Design review of a minibinder against a Rap1a immunity protein domain

A tryptophan on one of the target's helices marks the edge of this site, beside a helical face rich in glycine and alanine and a loop bearing neighboring phenylalanine and tyrosine rings. The target was a Rap1a immunity protein domain-containing protein from Enterobacterales, and the binder was a four-helix design of 91 residues.

Target sequence: MGFTMKKTLALFSALIPLYSVAGFYNGNDLDYWASSLSKSNKGLPLTASNESDASAFQGYVAGVYDTGEGVLFCPPERSALKQMTDIVTDYLIKHPEKRNAQGADLVSIALSEKFPCKK

Starting binder sequence: DADELREEVRKFRDQNPPPEAHEMMGALEAAEGIVKKVFGTDEAKEKFRRLLRDFRREMKEKGLDATNPEDAEEMYRLFLEKWKKLAKELQ

Predicted structure:
């Protein structure tokens, strides 16, 4: 019988009840991932690791976006994920001194600067 | 325990998880931040703990595996559904 399912569930179970999930990724992790997406956007050759890193950046930003939209930032309804990842990438480039901060905080700050919620 | 948890996160990251798993991590970190820093009340924190407990139970009942793309997408959708309801309640 299969023995493999328990390890993945154990990881998430350990994360949720014992520790805050904030702080596992910081701005340095995001910047590294974002460099792989920038290569893809420029049509440069990507390794399998680069493709995975680019997808990780897109996914992480999408997760923060879907969770914080309407609460922390309020972009137009037709906003594309590429626009969001471009905004976050630009923020990381411009603020290297902030990269030790939590990843979700940096994404939220970058998006709220461009798309503040109205009164 | 912190060292053991950090090693488990490293192993997860090394398994080349699907993009949907990174969506989940972004969502979890963002939701926690909103609960602690924006809503900020003991009520909000308690309700978020209950949300996480219920979410974990449902994942276990369904046998979801975060390294499987279809399962990771279902996990993400389930979390967001619960989160959107809670965030609307707390706003």
């Amino acid at each position: 019988m299969g023995f493999t399912m328990k390890k993945t569930l154990a990881l998430f179970s350990a994360l949720i009840p014992l520790y805050s999930v904030a702080g596992f990724y910081n701005g340095n992790d995001l910047d590294y991932w974002a460099s792989s997406l920038s290569k893809s956007n420029k049509g440069l050759p990507l390794t399998a690791s680069n493709e995975s890193d680019a997808s990780a950046f897109q996914g992480y930003v999408a997760g923060v976006y879907d969770t914080g939209e309407g609460v922390l930032f309020c972009p137009p309804e037709r906003s594309a994920l590429k626009q969001m990842t471009d905004i976050v990438t630009d923020y990381l480039i411009k603020h290297p001194e902030k990269r030790n901060a939590q990843g979700a905080d940096l994404v939220s700050i970058a998006l709220s600067e461009k798309f503040p919620c109205k009164k | 325990d912190a060292d053991e948890l950090r090693e488990e996160v490293r192993k997860f990251r090394d398994q080349n998880p699907p993009p949907e798993a990174h969506e989940m991590m972004g969502a979890l970190e963002a939701a926690e931040g909103i609960v602690k820093k924006v809503f900020g009340t003991d009520e909000a924190k308690e309700k978020f703990r209950r949300l996480l407990r219920d979410f974990r139970r449902e994942m276990k009942e369904k046998g979801l595996d975060a390294t499987n793309p279809e399962d990771a997408e279902e996990m993400y959708r389930l979390f967001l559904e619960k989160w959107k309801k809670l965030a609307k309640e707390l706003q």

Every structure and outcome here was computed, and none was tested in the laboratory.

At the start, the binder's second helix lay along target Gly59, Gly63 and Thr67, its fourth helix met target Asp66 and Thr67, and its first reached target Phe24 and Tyr25. Each variant was made from the working design, the best so far, and compared with it. Edits always refer to binder residues.

Leu52Trp + Arg56Gln scored level with the working design. In the third helix, the tryptophan covered target Phe12 and Ile16, where leucine had only grazed Ile16, and the glutamine traded contact with target Pro17 for a hydrogen bond to Ser13. The added contact brought no net gain, and neither edit was kept.

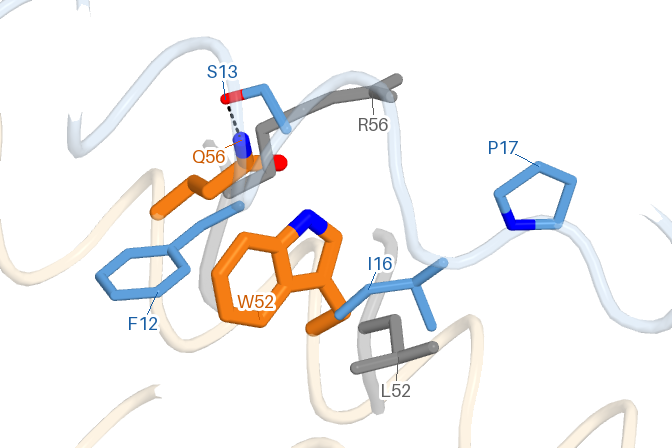
Arg56Gln and Leu52Trp near target Phe12, Ser13, Ile16 and Pro17, with old side chains gray, new ones orange and target residues blue. Throughout, dashed lines are the polar contacts of just the one model drawn; the text follows the consensus of the predictions, so the two can differ.

Asp1Leu + Met24Val + Gly26Thr + Tyr76Arg ranked far lower. The first two edits removed only marginal contacts. Threonine added bulk against target Tyr60 and Gly63, where glycine had allowed a close approach. Arginine formed a salt bridge with target Asp66 but gave up the tyrosine's packing on Gly63 and Asp66. Either change may have disturbed the fit.

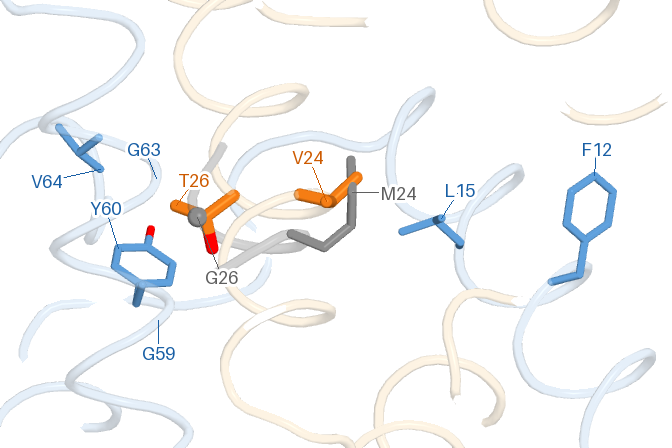
Gly26Thr and Met24Val with target Phe12, Leu15, Tyr60 and Gly63.

Glu23Tyr + Ile34Phe + Arg56Leu + Gly63Arg also scored far below the working design. The tyrosine extended from target Gly59 to Ala62, the phenylalanine met target Val71 and Leu72 as isoleucine had, and the leucine shifted from target Pro17 to Ile16. The new loop arginine made no lasting contact. These modest changes did not explain the drop.

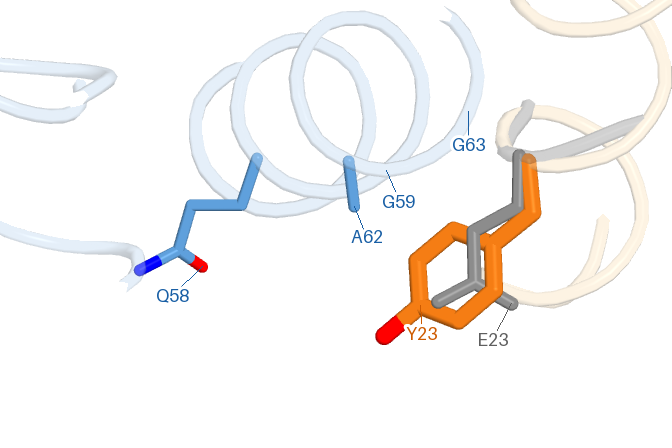
Glu23Tyr beside target Gln58, Gly59, Ala62 and Gly63.

With Leu64Arg + Tyr76His, the design ranked much lower. The loop leucine had scarcely reached the target, whereas the tyrosine had packed on target Gly63 and hydrogen-bonded to Asp66. Histidine did neither, perhaps being too short, and the binder shifted on the target.

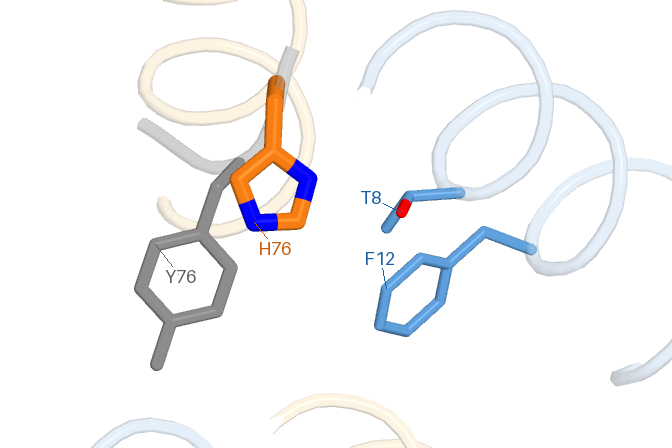
Tyr76His with target Thr8 and Phe12, the old binder laid onto the new pose.

Pro19Arg + Ala30Tyr ranked lower. Near the start of the second helix, arginine touched target Gln58 in place of the proline's Ser55. The tyrosine kept the alanine's contacts with target Val64 and Thr67, spread to Leu72, Phe73 and Ala104, and hydrogen-bonded to Ser108. Despite that reach, the ring may have been too large for a spot where the helices met closely.

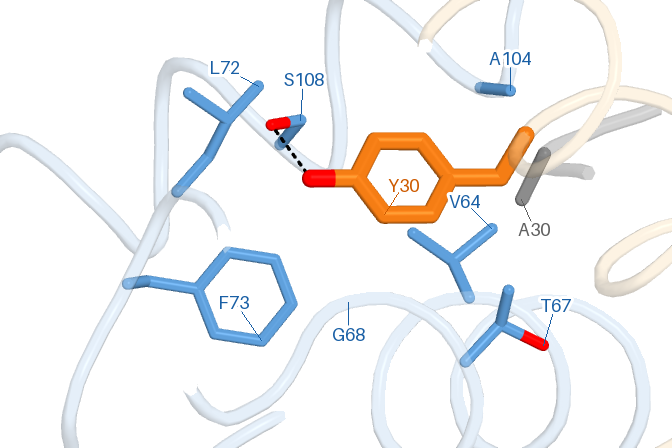
Ala30Tyr among target Val64, Thr67, Leu72, Phe73, Ala104 and Ser108.

Glu23Asp + Trp83Ile fell far below the working design. Aspartate still lay on target Gly59. In the fourth helix, however, the tryptophan had packed on target Thr67 and hydrogen-bonded to its backbone, while isoleucine hardly reached it. Losing the indole, which offers both a broad face and a hydrogen-bond donor, was the likelier cause.

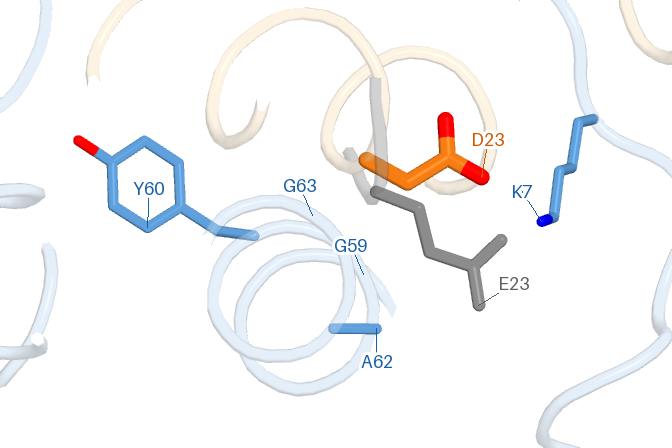
Glu23Asp near target Gly59, Tyr60, Ala62 and Gly63.

Glu29Gln + Ala66Tyr left the ranking essentially unchanged. Glutamine preserved the glutamate's hydrogen bond to target Tyr60 and added one to the backbone of Val21, while the loop tyrosine settled on target Thr8. A negative charge at binder position 29 appeared dispensable.

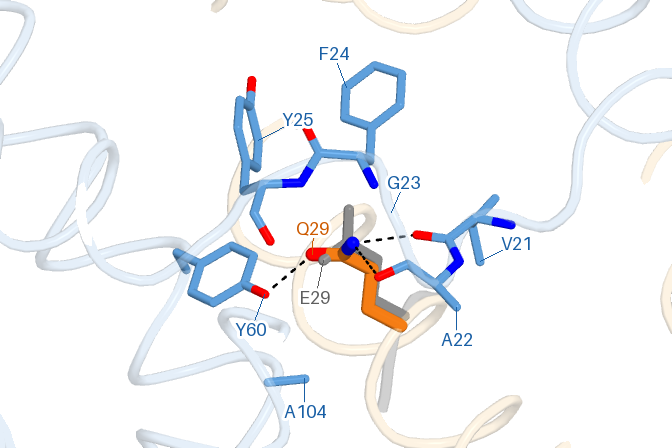
Glu29Gln with target Val21, Ala22, Phe24 and Tyr60.

Leu5Ala + Glu29Arg likewise scored about the same. Alanine gave up the leucine's packing on target Leu15, Tyr19 and Phe24, and arginine left target Tyr60 for Gln102. The pose moved, bringing binder Met25 onto target Tyr60, which may have made up for the losses.

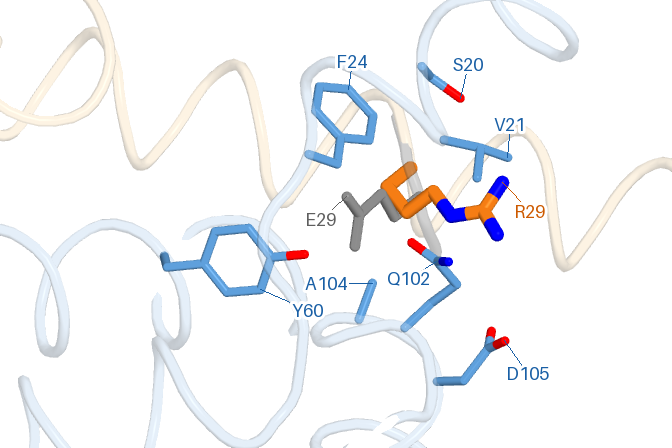
Glu29Arg with target Phe24, Tyr60, Gln102 and Asp105.

Ala31Gln + Trp83His ranked far lower, and the binder could no longer be placed reliably. Both original residues had faced target Thr67, the alanine lightly and the tryptophan with packing and a backbone hydrogen bond. Crowding by glutamine and the smaller reach of histidine were both plausible causes.

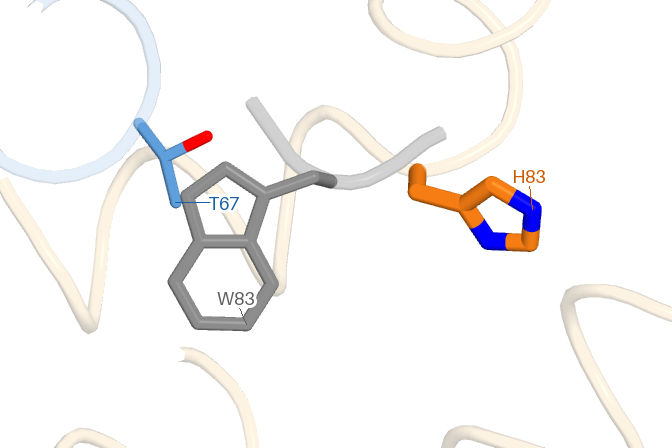
Trp83His near target Thr67, the variant laid onto the earlier design's pose.

Ala30Glu + Leu80Phe scored far below the working design, again with no dependable pose. The alanine had sat against target Val64 and Thr67, and the leucine against Asp66. A carboxylate would be costly to bury beside a valine, although the bulkier phenylalanine could also have contributed.

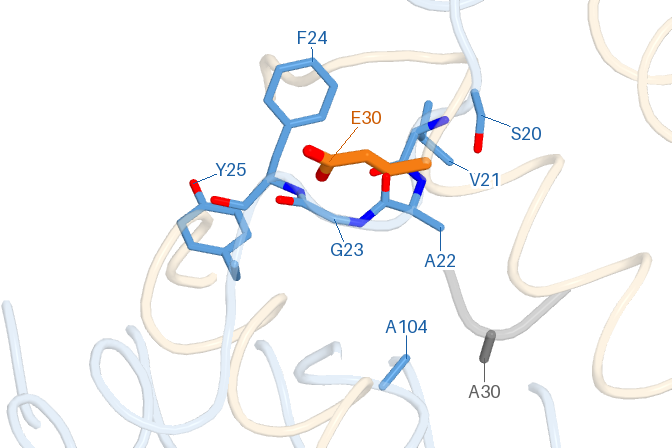
Ala30Glu with target Ser20 through Tyr25 and Ala104, the variant laid onto the earlier design's pose.

Glu32Pro + Leu64Glu ranked about even. Proline abandoned the glutamate's hydrogen bonds to target Ser20 and the backbone of Val21 and Ala22, and the new loop glutamate made no lasting contact. Those bonds apparently mattered little. The tolerance at binder position 64 also pointed toward Tyr76His as the source of the earlier drop.

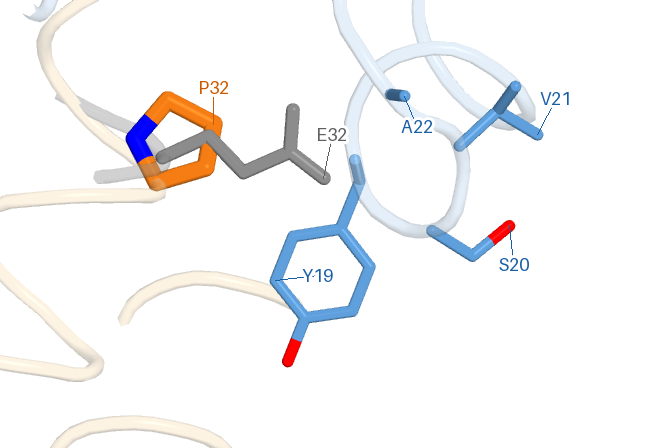
Glu32Pro beside target Tyr19, Ser20, Val21 and Ala22.

His22Ile + Glu29Asp scored above the working design and replaced it. Isoleucine kept the histidine's packing on target Trp33 and Ala56 and reached Tyr60 instead of Gly59, setting a nonpolar side chain between aromatic rings. The shorter aspartate retained the hydrogen bond to target Tyr60 and gained one to the backbone of Phe24, on which binder Met25 and Leu28 now also packed. Both edits suited their surroundings, and the gain belonged to the pair.

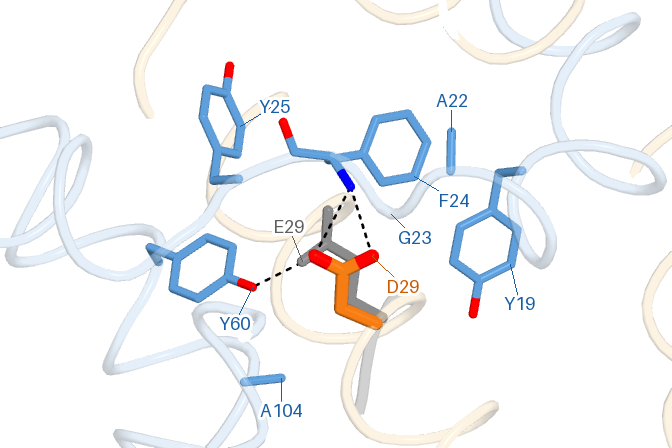
Glu29Asp with target Gly23, Phe24, Tyr25 and Tyr60.

Val9Met + Arg13Lys + Glu23Gln + Glu74Arg ranked higher still, and all were carried forward. Glutamine kept the packing on target Gly59 and Ala62 while removing a negative charge close to target Asp66, a plausible source of the gain. In the first helix, methionine stayed on target Phe24, and lysine held the arginine's contacts with Phe24 and Tyr25 but lost its salt bridge to target Asp29. Binder Arg74 made no lasting contact. The pose also shifted, so no single edit could be credited.

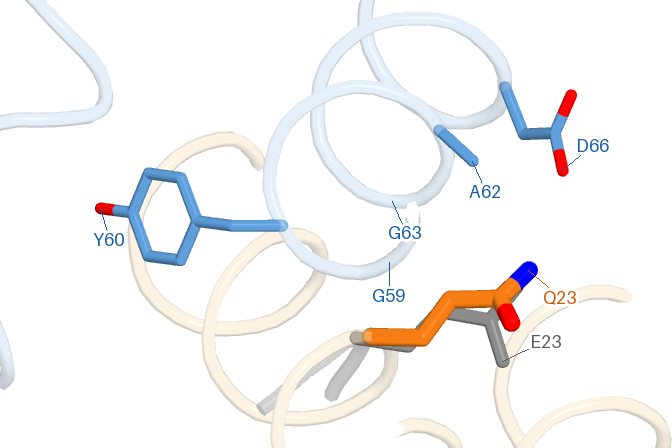
Glu23Gln near target Gly59, Ala62, Gly63 and Asp66.

Lys13Asn + Leu28Val scored on a par with the new working design and was not kept. Asparagine exchanged the lysine's bond to the backbone of target Phe24 for one to Tyr25, and valine touched target Tyr19 as well as Phe24. The pose moved, and gains along the first helix may have offset losses along the fourth.

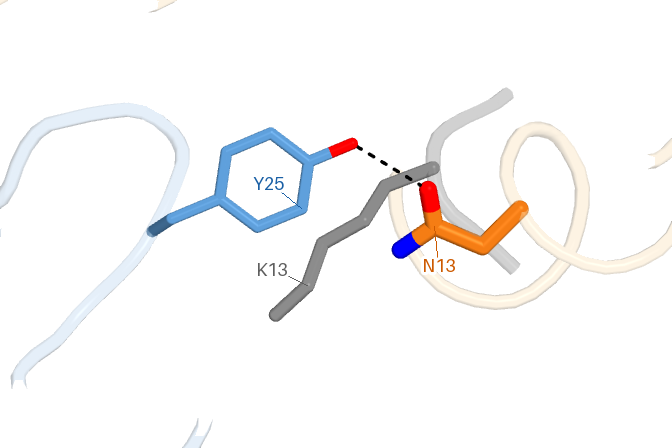
Lys13Asn beside target Tyr25, the old binder laid onto the new pose.

Asp3Phe + Arg6Ile + Gly26Asp + Ala30Ser ranked far lower. Phenylalanine found target Tyr19, and isoleucine stayed on Phe24. The aspartate, replacing a glycine that had only brushed the target, hydrogen-bonded to target Tyr60 and the backbone of Gly63 and Val64, while binder Asp29 lost its own bond to Tyr60. Serine swapped packing on target Thr67 for a hydrogen bond. The new bonds probably could not repay the burial of polar groups in so tight a space.

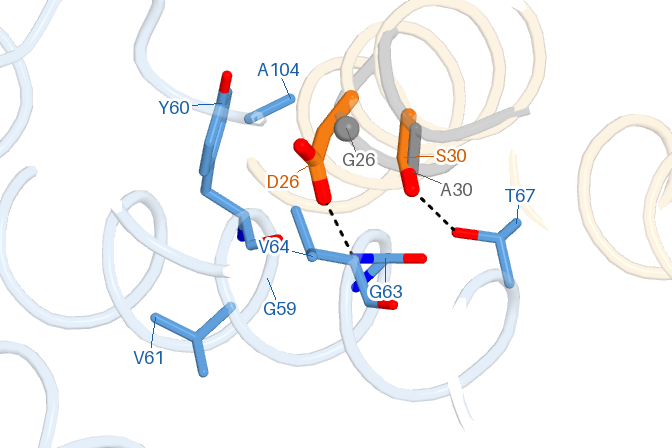
Gly26Asp and Ala30Ser against target Tyr60, Gly63, Val64 and Thr67.

Glu7Asn + Lys13Tyr + Gln23Phe + Gln91His scored below the working design. Binder position 7 stayed clear of the target, and phenylalanine covered target Gly59 and Ala62 just as glutamine had. The tyrosine lost the lysine's hold on target Phe24 and Tyr25, and the terminal histidine lost the bond to the backbone of target Gly70. Those losses offered the simplest explanation.

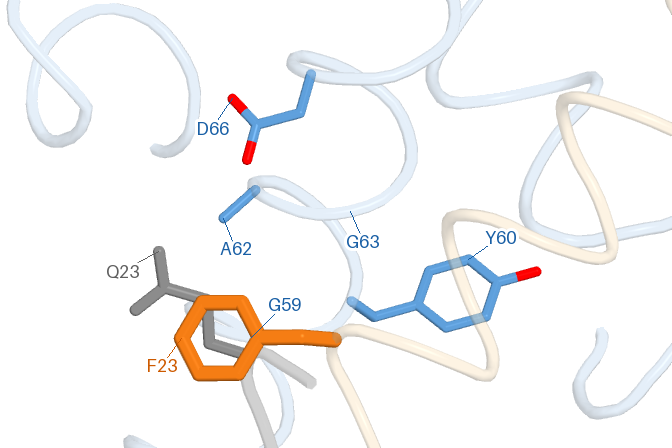
Gln23Phe near target Gly59, Ala62 and Asp66.

Glu7Trp + Pro19His + Tyr76Lys + Trp83Ser ranked lower. The new tryptophan found no partner, while histidine hydrogen-bonded to target Ser55, where proline had only packed, and reached Gln58 and Gly59. Lysine and serine both lost touch with the target, and removing the aromatic contacts at target Asp66 and Thr67 probably outweighed the additions.

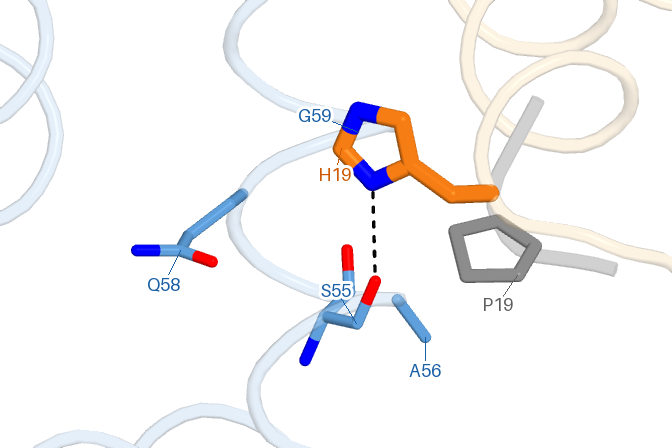
Pro19His with target Ser55, Ala56, Gln58 and Gly59.

Gly33Ser + Val38Thr scored much the same as the working design. Serine added a hydrogen bond to target Asp105 where glycine had made no contact, and threonine packed on target Leu72, which valine had only skimmed. These small polar groups were tolerated but were not carried forward.

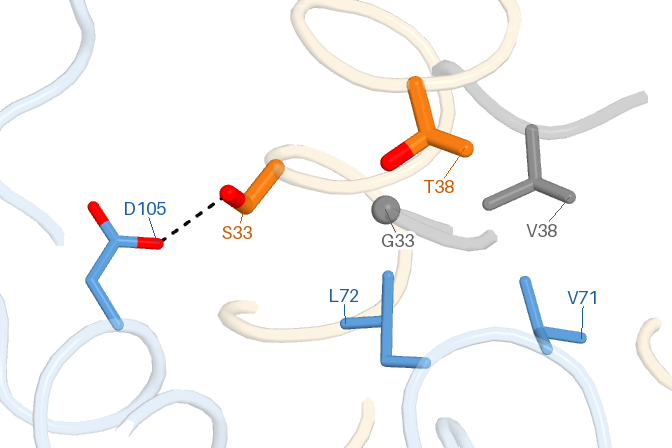
Val38Thr and Gly33Ser with target Val71, Leu72 and Asp105.

Ala31His + Ile34His came out far below the working design. The first histidine met target Ser20 rather than Thr67. The second hydrogen-bonded to target Ser108 but lost the isoleucine's contact with Val71. The pose shifted, and binder Lys13 lost its bond to target Phe24 and its packing on Tyr25. Polar rings seemed a poor fit at this end of the second helix.

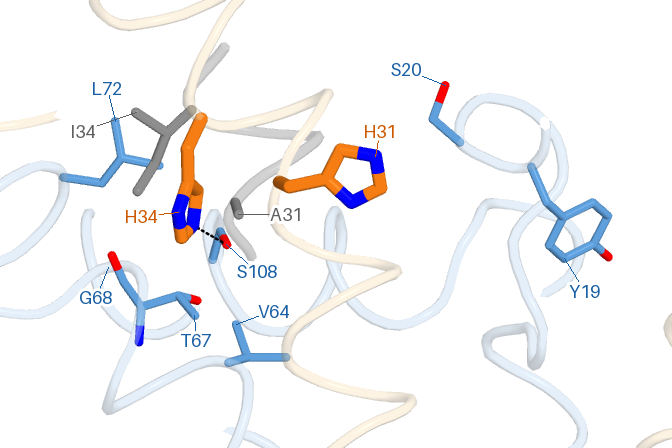
Ile34His and Ala31His with target Ser20, Thr67, Leu72 and Ser108, the old binder laid onto the new pose.

The best design overall carried Val9Met + Arg13Lys + His22Ile + Glu23Gln + Glu29Asp + Glu74Arg. It ranked higher than the start, and its interface was predicted with confidence.

Final binder sequence: DADELREEMRKFKDQNPPPEAIQMMGALDAAEGIVKKVFGTDEAKEKFRRLLRDFRREMKEKGLDATNPEDAERMYRLFLEKWKKLAKELQ

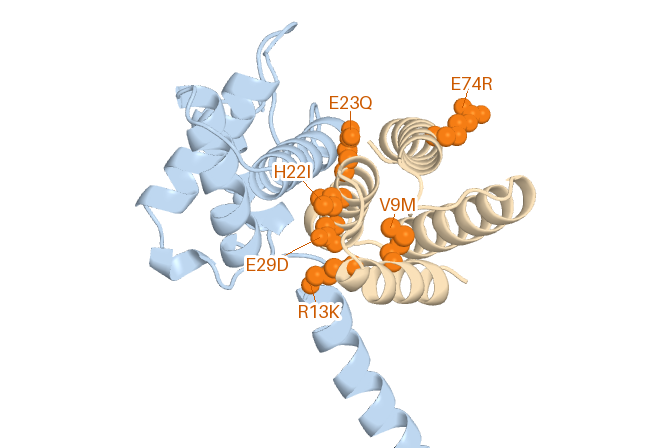
The final complex, with the target pale blue, the binder pale orange and side chains that differ from the start shown as orange spheres.

The predictions favored a second helix lying close against the target's glycine-rich face, with Gly26, Ala30 and Ala31 of the binder left small. They favored aliphatic side chains at either end, Ile22 against target Trp33 and Tyr60 and Ile34 against target Val71 and Leu72. Between these, the best design used a neutral Gln23 near target Asp66 and a short Asp29 bonded to target Tyr60 and the Phe24 backbone, though position 29 tolerated other polar residues. Binder Met9, Lys13, Met25 and Leu28 gathered around target Phe24.

On the fourth helix, the predictions favored keeping Tyr76 against target Asp66 and Trp83 against target Thr67. Every variant that replaced either ranked lower, though always alongside other edits. They argued against bulk or charge at binder positions 26, 30 and 31, against rings at position 34, and against trading snug packing for extra hydrogen bonds.